The surface this binder covers is a patch of strands and neighbouring loops on a cupin domain-containing protein from Clostridia, where hydrophobic side chains lie among charged ones. The binder is a helical miniprotein of 90 residues. Every structure and change in binding described here comes from a computer model's assessment of predicted interfaces, and none is measured.

Target sequence: MIRRKDELTKVVGPIEGGKGNITRELLIEGDELKNQAKVFAKLSVPVGGSVGLHEHNKDYEVYYILSGKGEVLDGDKIVQVNEGDVVYAINTKHYIENIGDEELVFLAVIINL

Starting binder: DEEEEMSEAERRREKRLMLRLLARRLERSKDAEEALATLQNLKKAADNREFQRFARMLMRMYEKNKESKDSKEIIRMMIEMVQEELKKLQ

Backbone model:
């Protein structure tokens, strides 16, 4: 099965109490996730927008940065991430904020433990 | 280790992190209403009672000053208070 980019389900709105409206393009969804993942999506964060601070329990989240400039937590450090970088969050609070002047785009995957 | 039982050192580290995050977001706030929303989000997300008390103190400072001071001044006051609190944790 092939899903074309113009056929992706889009959900627009704030995420985890963050700033701005984030576009989620669902790459796979529903029964396609096979109860192994909660999220498998491409996220687009507007300038100044963010996914709010939240925590993962009994799952973990991975961001793969496709374009733009983001700010995240790495343990107790606040760090910048750029195209090609990977964020891995398990048993911790994390967020991502667009600190650039263009749209921040990344793949987001939440895997069940 | 149990997730409900945190040492004093762990609580202090968490408070420091939340304060650093708060300061960084306040520096980016466009106005005092955005700063207040940041306080509400971080207070709700934190499991740290000392940080929550500090956030409520900043919210009360906002309420006392919102009619008499502009957003720039209120944000500056918030940032100064956060930096002072961070110094206490060093």
């Amino acid at each position: 099965m092939i899903r074309r980019k113009d056929e992706l389900t889009k959900v627009v709105g704030p995420i985890e109490g963050g700033k701005g409206n984030i576009t989620r393009e669902l790459l796979i969804e529903g029964d396609e996730l096979k109860n192994q993942a909660k999220v498998f999506a491409k996220l687009s964060v507007p300038v100044g927008g963010s996914v709010g601070l939240h925590e993962h329990n009994k799952d973990y989240e991975v961001y793969y940065i496709l374009s733009g400039k983001g700010e995240v937590l790495d343990g107790d450090k606040i760090v910048q991430v750029n195209e090609g970088d990977v964020v891995y969050a398990i048993n911790t609070k994390h967020y991502i904020e667009n600190i650039g002047d263009e749209e921040l785009v990344f793949l987001a995957v939440i895997i069940n433990l | 280790d149990e997730e409900e039982e945190m040492s004093e050192a762990e609580r202090r580290r968490e408070k420091r992190l939340m304060l650093r995050l708060l300061a960084r977001r306040l520096e980016r706030s466009k106005d005092a209403e955005e700063a207040l929303a940041t306080l509400q989000n971080l207070k709700k997300a934190a499991d740290n009672r000392e940080f929550q008390r500090f956030a409520r103190m900043l919210m009360r400072m906002y309420e006392k000053n919102k009619e008499s001071k502009d957003s720039k001044e209120i944000i500056r006051m918030m940032i100064e208070m956060v930096q002072e609190e961070l110094k206490k944790l060093q």

All mutations are in the binder. Each mutant is compared with the parent, the best design up to that point. The first parent is the starting binder, which the model cannot place reliably on the target.

Problem 1. The first mutant has alanine in place of Leu21 and proline in place of Arg24, both in helix 1, and methionine in place of the loop residue Ala46. None has an established contact. How does it fare?

Solution. It is predicted to bind worse, and its position remains uncertain. Proline may disrupt the helix, but there are no contacts to explain the result. The parent stays.

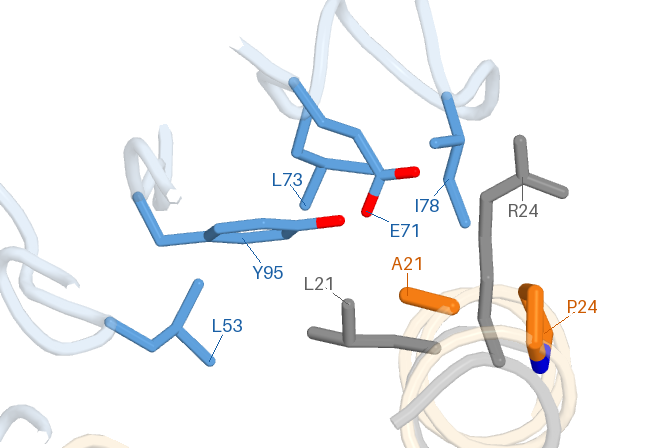
Alanine in place of Leu21 and proline in place of Arg24 near target Leu53, Glu71 and Tyr95, with old side chains gray, new ones orange and target residues blue. The close-ups each come from a single predicted structure, whose polar contacts are dashed; the text follows the consensus of the predictions, so the two can differ.

Problem 2. Again without known contacts, take valine in place of Arg20 (helix 1), isoleucine in place of Ala45 (helix 2) and tyrosine in place of Asp47 (a loop). What follows?

Solution. A predicted loss follows, and no dependable pose emerges. Valine and isoleucine branch close to the backbone, which may suit these helices poorly.

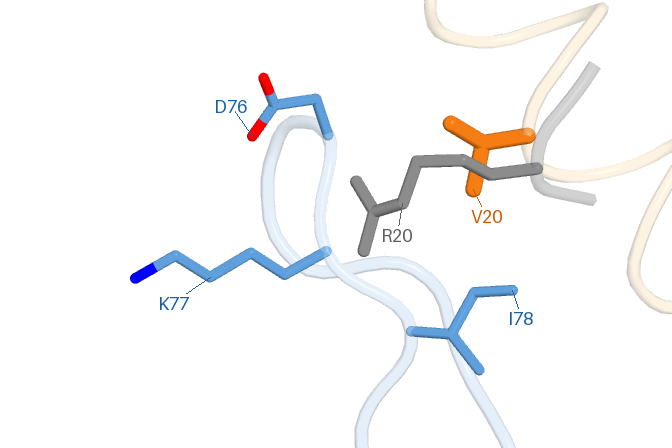
Valine in place of Arg20, with target Asp76, Lys77 and Ile78.

Problem 3. What about glutamine in place of Arg20, leucine in place of Asn41 (helix 2) and tyrosine in place of Asp47, none of which has a known partner?

Solution. Predicted binding is reduced. The mutant still has no settled position, so the cause cannot be traced.

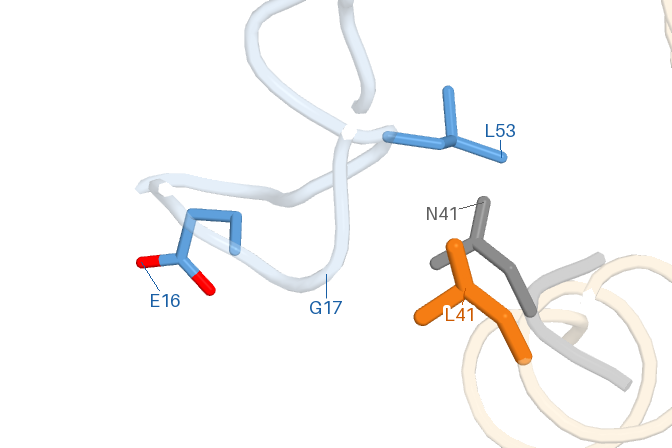
Leucine in place of Asn41, with target Glu16, Gly17 and Leu53.

Problem 4. Aspartate in place of Arg20 and leucine in place of Arg24 remove positive charges with no assigned partners from helix 1. What is the effect?

Solution. This is expected to be a weaker binder, again with no reliable placement. A more negative helix may be a poor match for the target's acidic residues.

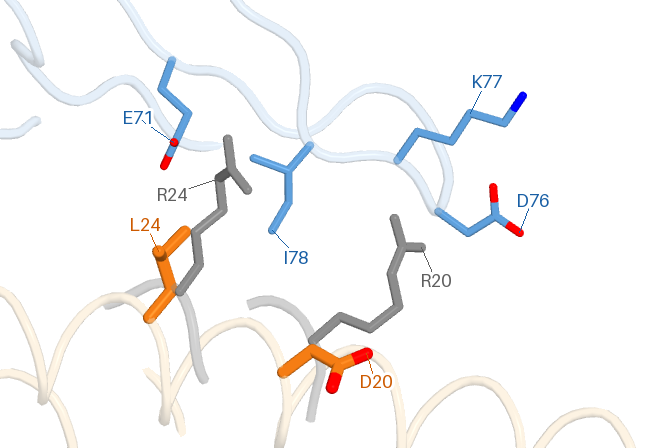
Aspartate in place of Arg20 and leucine in place of Arg24, with target Glu71, Asp76 and Ile78.

Problem 5. Consider lysine in place of Glu2, in the N-terminal loop, and histidine in place of Arg24. Neither old residue has a defined contact. How does the mutant compare?

Solution. It is predicted to bind better and becomes the parent. Lys2 forms a salt bridge with the target's Glu55, which glutamate would repel. His24 hydrogen-bonds to the target's Glu71 and rests against that residue and Ile78. A compact ring that can both pack and donate a hydrogen bond plausibly fits here better than arginine, leucine or proline, though the two mutations share the credit.

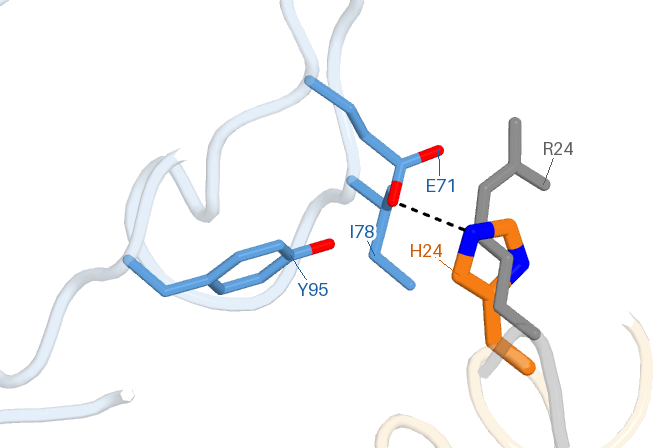
Histidine in place of Arg24, with target Glu71, Ile78 and Tyr95.

Problem 6. In this parent, Glu14 of helix 1 pairs with the target's Lys93. In helix 2, Glu34 packs and forms a salt bridge with target Lys19, while Ala45 touches target Leu53. What happens with glutamine in place of Glu14, proline in place of Glu34 and arginine in place of Ala45?

Solution. The result is a large predicted loss, and the model can no longer place the binder with confidence. The salt bridges lose their acidic partners, and arginine may be too bulky beside target Leu53. The parent is kept.

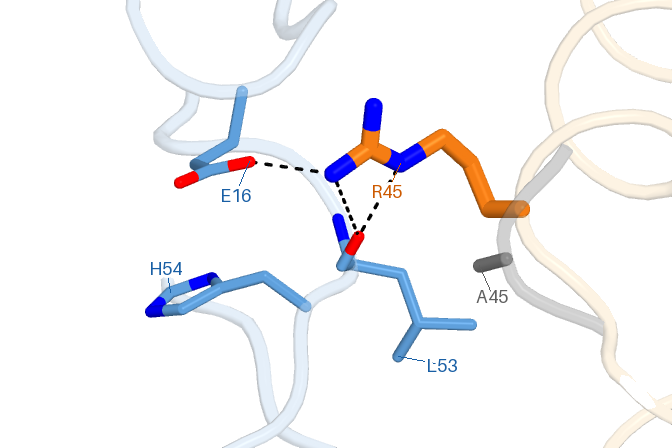
Arginine in place of Ala45, with target Glu16, Leu53 and His54.

Problem 7. The same positions, facing target Lys93, Lys19 and Leu53, now carry glutamine in place of Glu14, arginine in place of Glu34 and glutamate in place of Ala45. What is predicted?

Solution. Predicted binding is greatly reduced, with no trustworthy pose. Arg34 would put positive charge beside the target's Lys19, and Glu45 a charged group against a hydrophobic side chain. Either could contribute.

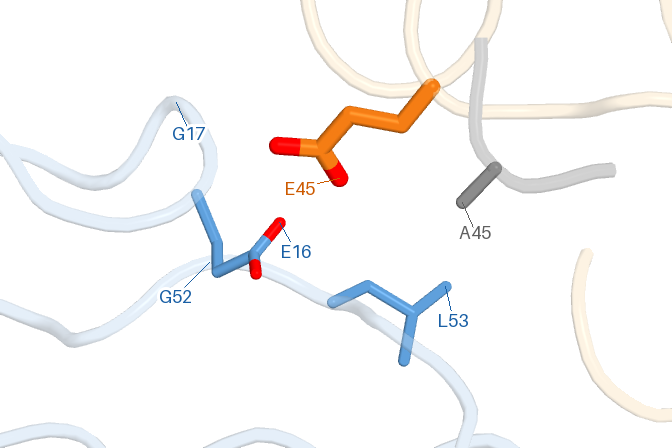
Glutamate in place of Ala45, with target Glu16, Gly52 and Leu53.

Problem 8. Lys2 pairs with target Glu55, and His24 meets target Glu71 and Ile78. Arg28, in helix 1, pairs with target Glu97 and lies against Ile99. How do alanine in place of Lys2, arginine in place of His24 and valine in place of Arg28 perform?

Solution. The mutant is expected to be a much weaker binder, and its placement becomes uncertain. It gives up the parent's partners for several target glutamates at once, which restoring Arg24 apparently cannot offset.

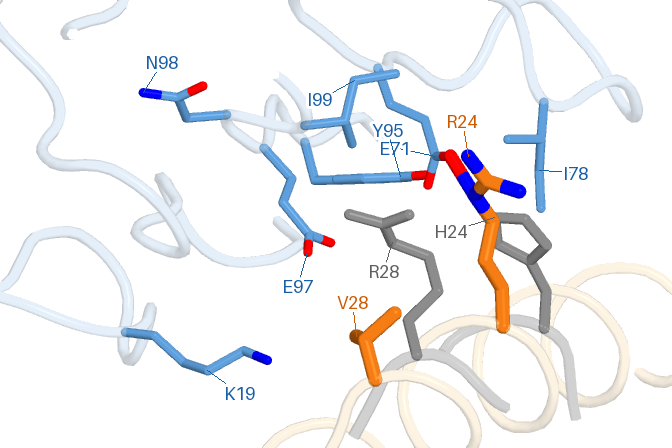
Arginine in place of His24 and valine in place of Arg28, with target Glu71, Ile78, Glu97 and Ile99.

Problem 9. In helix 1, Leu17 leans on the target's Asp76 and Met18 on its Leu53. What comes of tryptophan in place of Leu17 and valine in place of Met18, with asparagine in place of Lys2, the partner of target Glu55?

Solution. Predicted binding falls sharply and the pose is no longer dependable. Tryptophan may crowd the interface, valine has less reach than methionine, and asparagine cannot form a salt bridge.

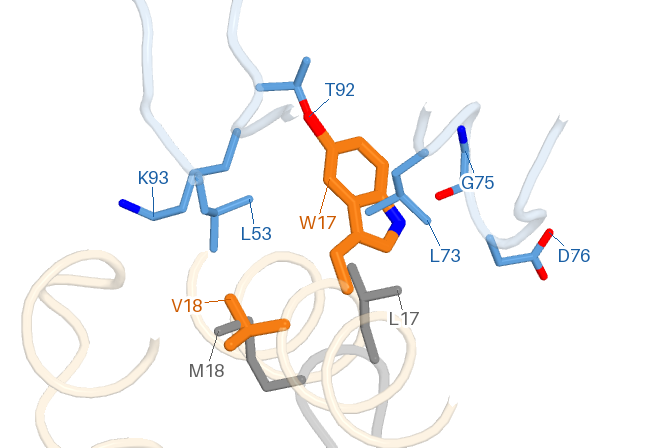
Tryptophan in place of Leu17 and valine in place of Met18, with target Leu53, Leu73, Asp76 and Lys93.

Problem 10. Glu14 and Asp47 both pair with the target's Lys93, although Asp47 also lies near its like-charged Glu55. Ala45 touches target Leu53. What do lysine in place of Glu14, proline in place of Ala45 and tyrosine in place of Asp47 do?

Solution. They bring a large predicted loss and leave the binding position unresolved. Target Lys93 would lose its acidic partners and face another lysine, while proline probably distorts helix 2.

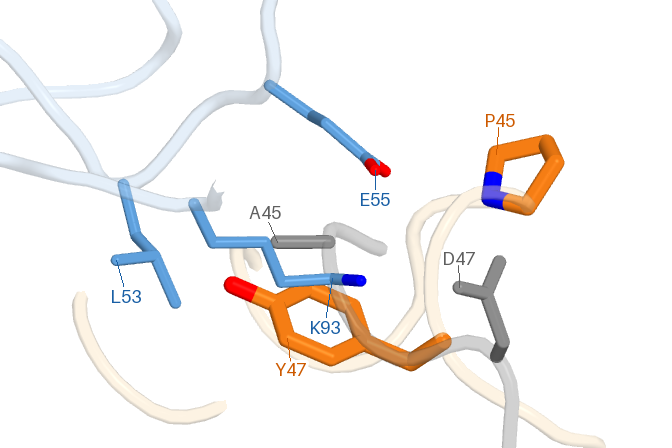
Proline in place of Ala45 and tyrosine in place of Asp47, overlaid on the parent's pose, with target Leu53, Glu55 and Lys93.

Problem 11. Asn41 hydrogen-bonds to the target's backbone at Glu16 and Leu53 and sits against its Gly52. Asp47 lies between attraction to target Lys93 and repulsion from Glu55. How does aspartate in place of Asn41, with glutamine in place of Asp47, turn out?

Solution. The mutant is predicted to bind worse and lacks a reliable pose. Aspartate resembles asparagine in shape but cannot donate hydrogen bonds to backbone carbonyls, which may matter here. Glutamine also forfeits the salt bridge.

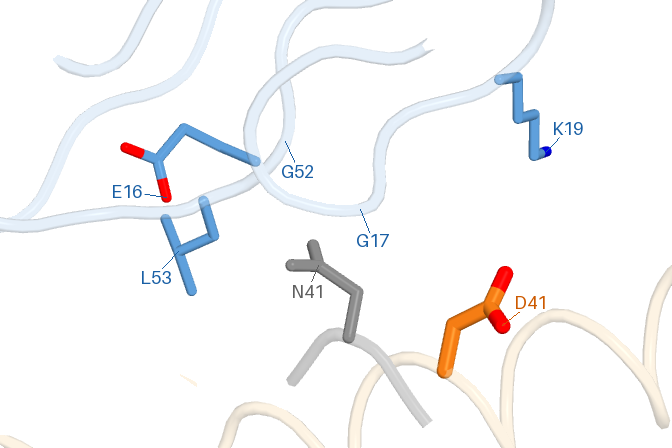
Aspartate in place of Asn41, with target Glu16, Gly17, Gly52 and Leu53.

Problem 12. Along helix 1, Arg20 hydrogen-bonds to the backbone of target Asp76, Leu21 packs against target Leu53 and Tyr95, and Arg25 sits near the like-charged target Lys19. What about methionine in place of Arg20, methionine in place of Leu21 and alanine in place of Arg25?

Solution. A much weaker binder is expected, with no firm placement. Any relief of repulsion seems outweighed, perhaps by altered packing at position 21 or the loss of a large side chain at 25.

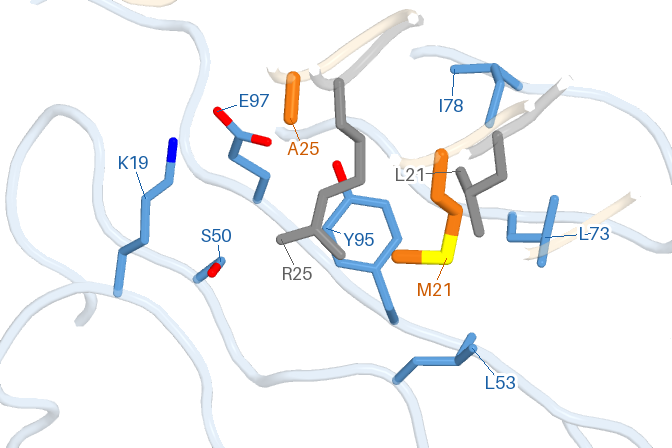
Methionine in place of Leu21 and alanine in place of Arg25, with target Lys19, Leu53, Tyr95 and Glu97.

Problem 13. Leu17 and Arg20 both contact target Asp76, and Arg25 is close to target Lys19. What results from phenylalanine in place of Leu17, glutamine in place of Arg20 and glutamate in place of Arg25?

Solution. Predicted binding is much reduced, and the pose is again in doubt. Glu25 might attract the target's Lys19, but it would also approach its Glu97. Phenylalanine, like tryptophan, may be too large at position 17.

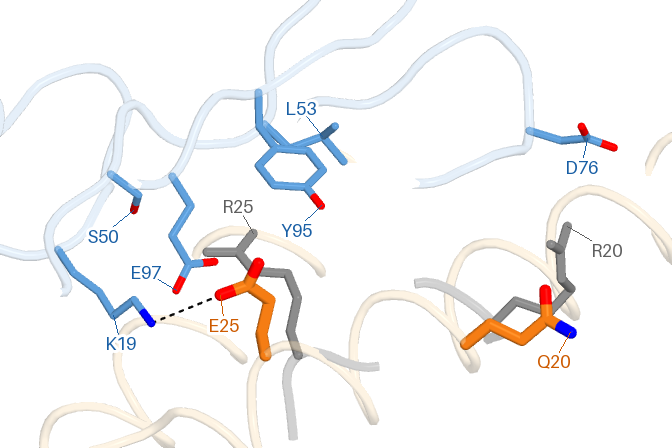
Glutamine in place of Arg20 and glutamate in place of Arg25, with target Lys19, Asp76, Tyr95 and Glu97.

Problem 14. Next come lysine in place of Arg13 (helix 1), isoleucine in place of Ala37 (helix 2) and glutamate in place of Met77 (helix 4). None of the old residues touches the target consistently. What is the effect?

Solution. There is a large predicted gain, and this mutant becomes the parent. Ile37 packs against the target's Lys19, whose long hydrocarbon stem suits a nonpolar neighbour, while Lys13 and Glu77 make no lasting contact. Elsewhere, Arg28 gains packing against target Glu97 and Glu14 loses its salt bridge to target Lys93. Ile37 is the most visible explanation, but indirect effects of the other mutations cannot be excluded.

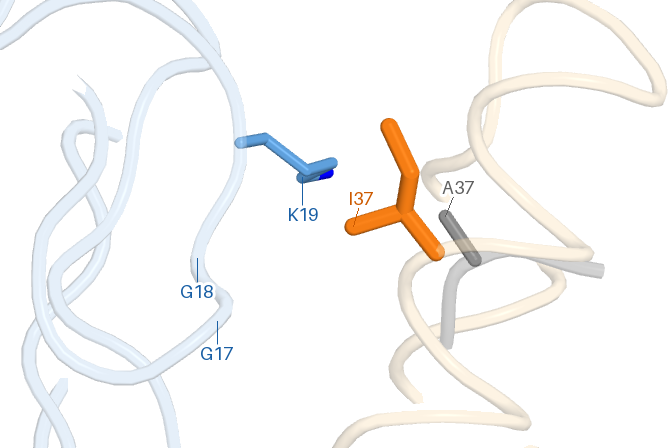
Isoleucine in place of Ala37, with target Gly17, Gly18 and Lys19.

Problem 15. Arg25 now hydrogen-bonds to target Ser50, lies against Tyr95 and pairs with Glu97. Met18 packs against target Leu53, and the loop residue Asn48 has no regular partner. How do leucine in place of Met18, tryptophan in place of Arg25 and threonine in place of Asn48 compare?

Solution. Predicted binding is improved, making this the new parent. Trp25 packs against the target's Tyr95 and hydrogen-bonds to its Glu97, so a broad ring with an NH donor seems to serve both neighbours, though its effect is not isolated. Leu18 only grazes target Leu53, and Thr48 makes no consistent contact. Glu14 regains target Lys93, Leu17 shifts from target Asp76 to Leu73, and Arg28 stops packing against target Glu97 and Ile99.

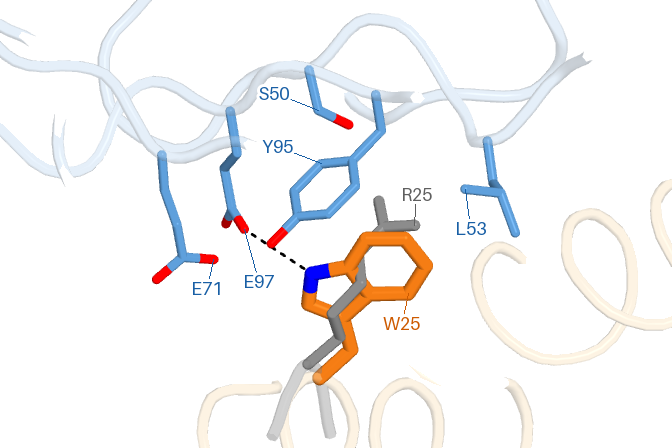
Tryptophan in place of Arg25, with target Ser50, Tyr95 and Glu97.

Problem 16. Arg28 now forms salt bridges with target Glu71 and Glu97. Arg20 still binds the backbone of target Asp76, and Ala45 touches target Leu53. What happens with alanine in place of Arg20, histidine in place of Arg28 and glycine in place of Ala45?

Solution. The mutant is predicted to bind far worse, so the parent stays. Ala20 and His28 hold no stable contact. Gly45 makes a backbone hydrogen bond to target Lys93 but no longer packs against Leu53, and Leu17 touches target Asp76 again. Histidine is short and mostly uncharged, so the lost salt bridges are a likely cause, alongside the missing methyl group at position 45.

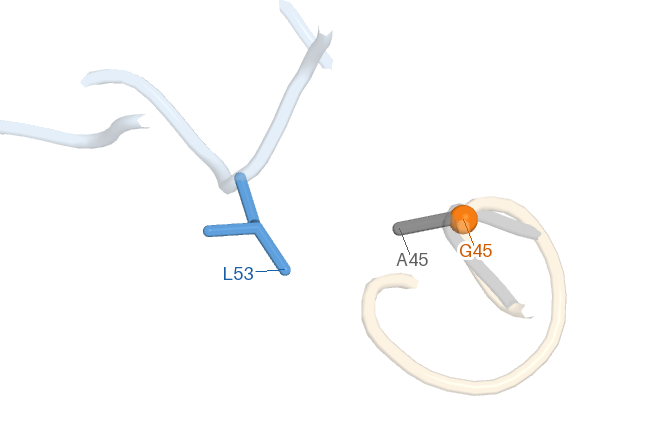
Glycine in place of Ala45, with target Leu53.

Problem 17. Take threonine in place of Arg20, the partner of target Asp76, with lysine in place of Met57 and isoleucine in place of Met59. Both methionines are in helix 3 and lack regular target contacts. What is predicted?

Solution. Predicted binding is essentially unchanged, and the parent is retained. None of the new residues engages the target steadily. The Arg20 hydrogen bond therefore appears dispensable in this parent, which points toward positions 28 and 45 in the previous mutant.

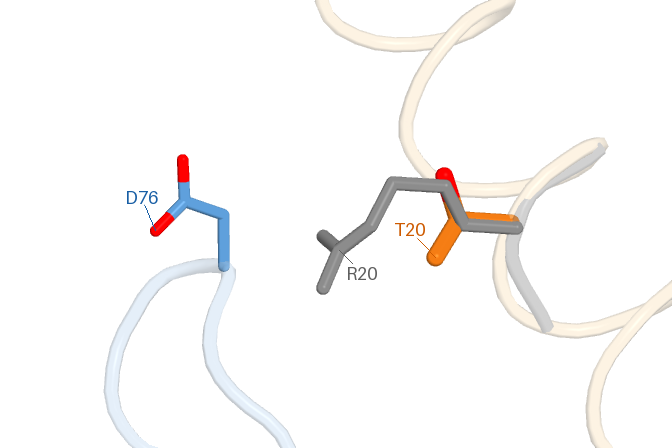
Threonine in place of Arg20, with target Asp76.

Problem 18. Lys2 pairs with target Glu55 but is near the like-charged Lys93. Leu18 just reaches target Leu53, and Trp25 contacts target Tyr95 and Glu97. What do leucine in place of Lys2, methionine in place of Leu18 and aspartate in place of Trp25 yield?

Solution. They yield a predicted loss. Met18 packs against target Leu53 and Lys93, and Leu17 picks up target Asp76. However, Leu2 has no lasting partner, Asp25 brings negative charge near target Glu97, and Leu21 loses touch with target Tyr95. That repulsion, with the missing ring and salt bridge, probably outweighs the added packing.

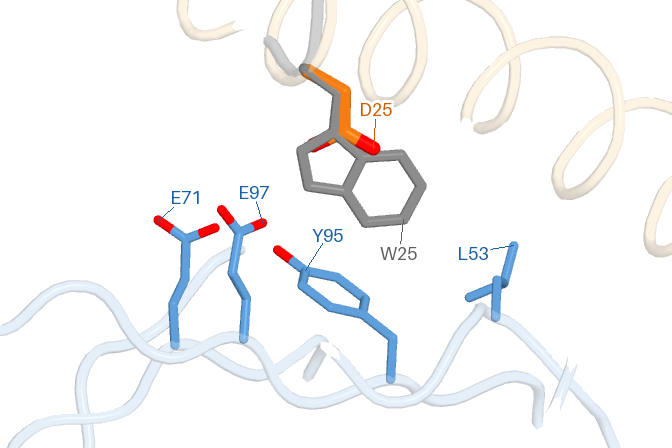
Aspartate in place of Trp25, with target Leu53, Tyr95 and Glu97.

The best design overall is the mutant from Problem 15, which carries forward the mutations of Problems 5 and 14. It is predicted to bind far better than the starting binder, and its interface is modelled with confidence.

Final binder: DKEEEMSEAERRKEKRLLLRLLAHWLERSKDAEEALITLQNLKKAADTREFQRFARMLMRMYEKNKESKDSKEIIREMIEMVQEELKKLQ

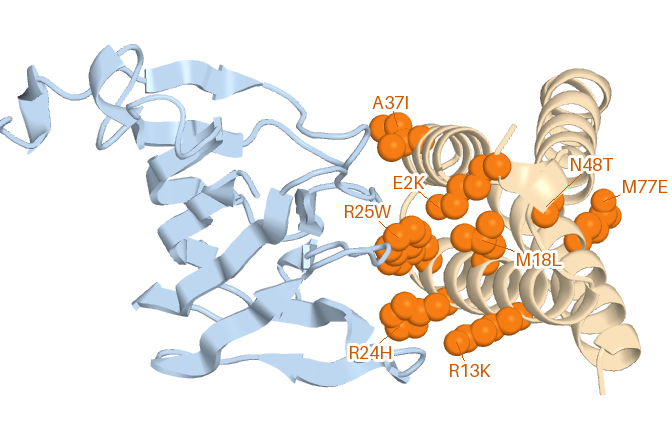
The whole final complex, with the target pale blue, the binder pale orange and side chains that differ from the start as orange spheres.

Because every mutant combines mutations, what this target wants at each position is an inference. The predictions favor a hydrophobic centre, with binder Leu21 against target Leu53, Leu73, Ile78 and Tyr95, supported by Leu17 on target Leu73 and by Leu42 and a small Ala45 on target Leu53. Beside it, they favor rings that both pack and donate hydrogen bonds: His24 for target Glu71 and Ile78, and Trp25 for target Tyr95 and Glu97. A long, positive Arg28 spans those target glutamates, and the Asn41 amide meets the target's backbone at Glu16 and Leu53.

At the edges, the favored design sets Lys2 against target Glu55, Glu14 and Asp47 against target Lys93, and Glu34 alongside target Lys19. Ile37 arrives with a large predicted gain, although its contact with target Lys19 is not evident in the final interface. Position 20 appears more tolerant. The predictions disfavor mutants with proline in the contacting helices, acids at 25 or 41, aromatic bulk at 17, shorter side chains at 28, or any tested replacement for Ala45.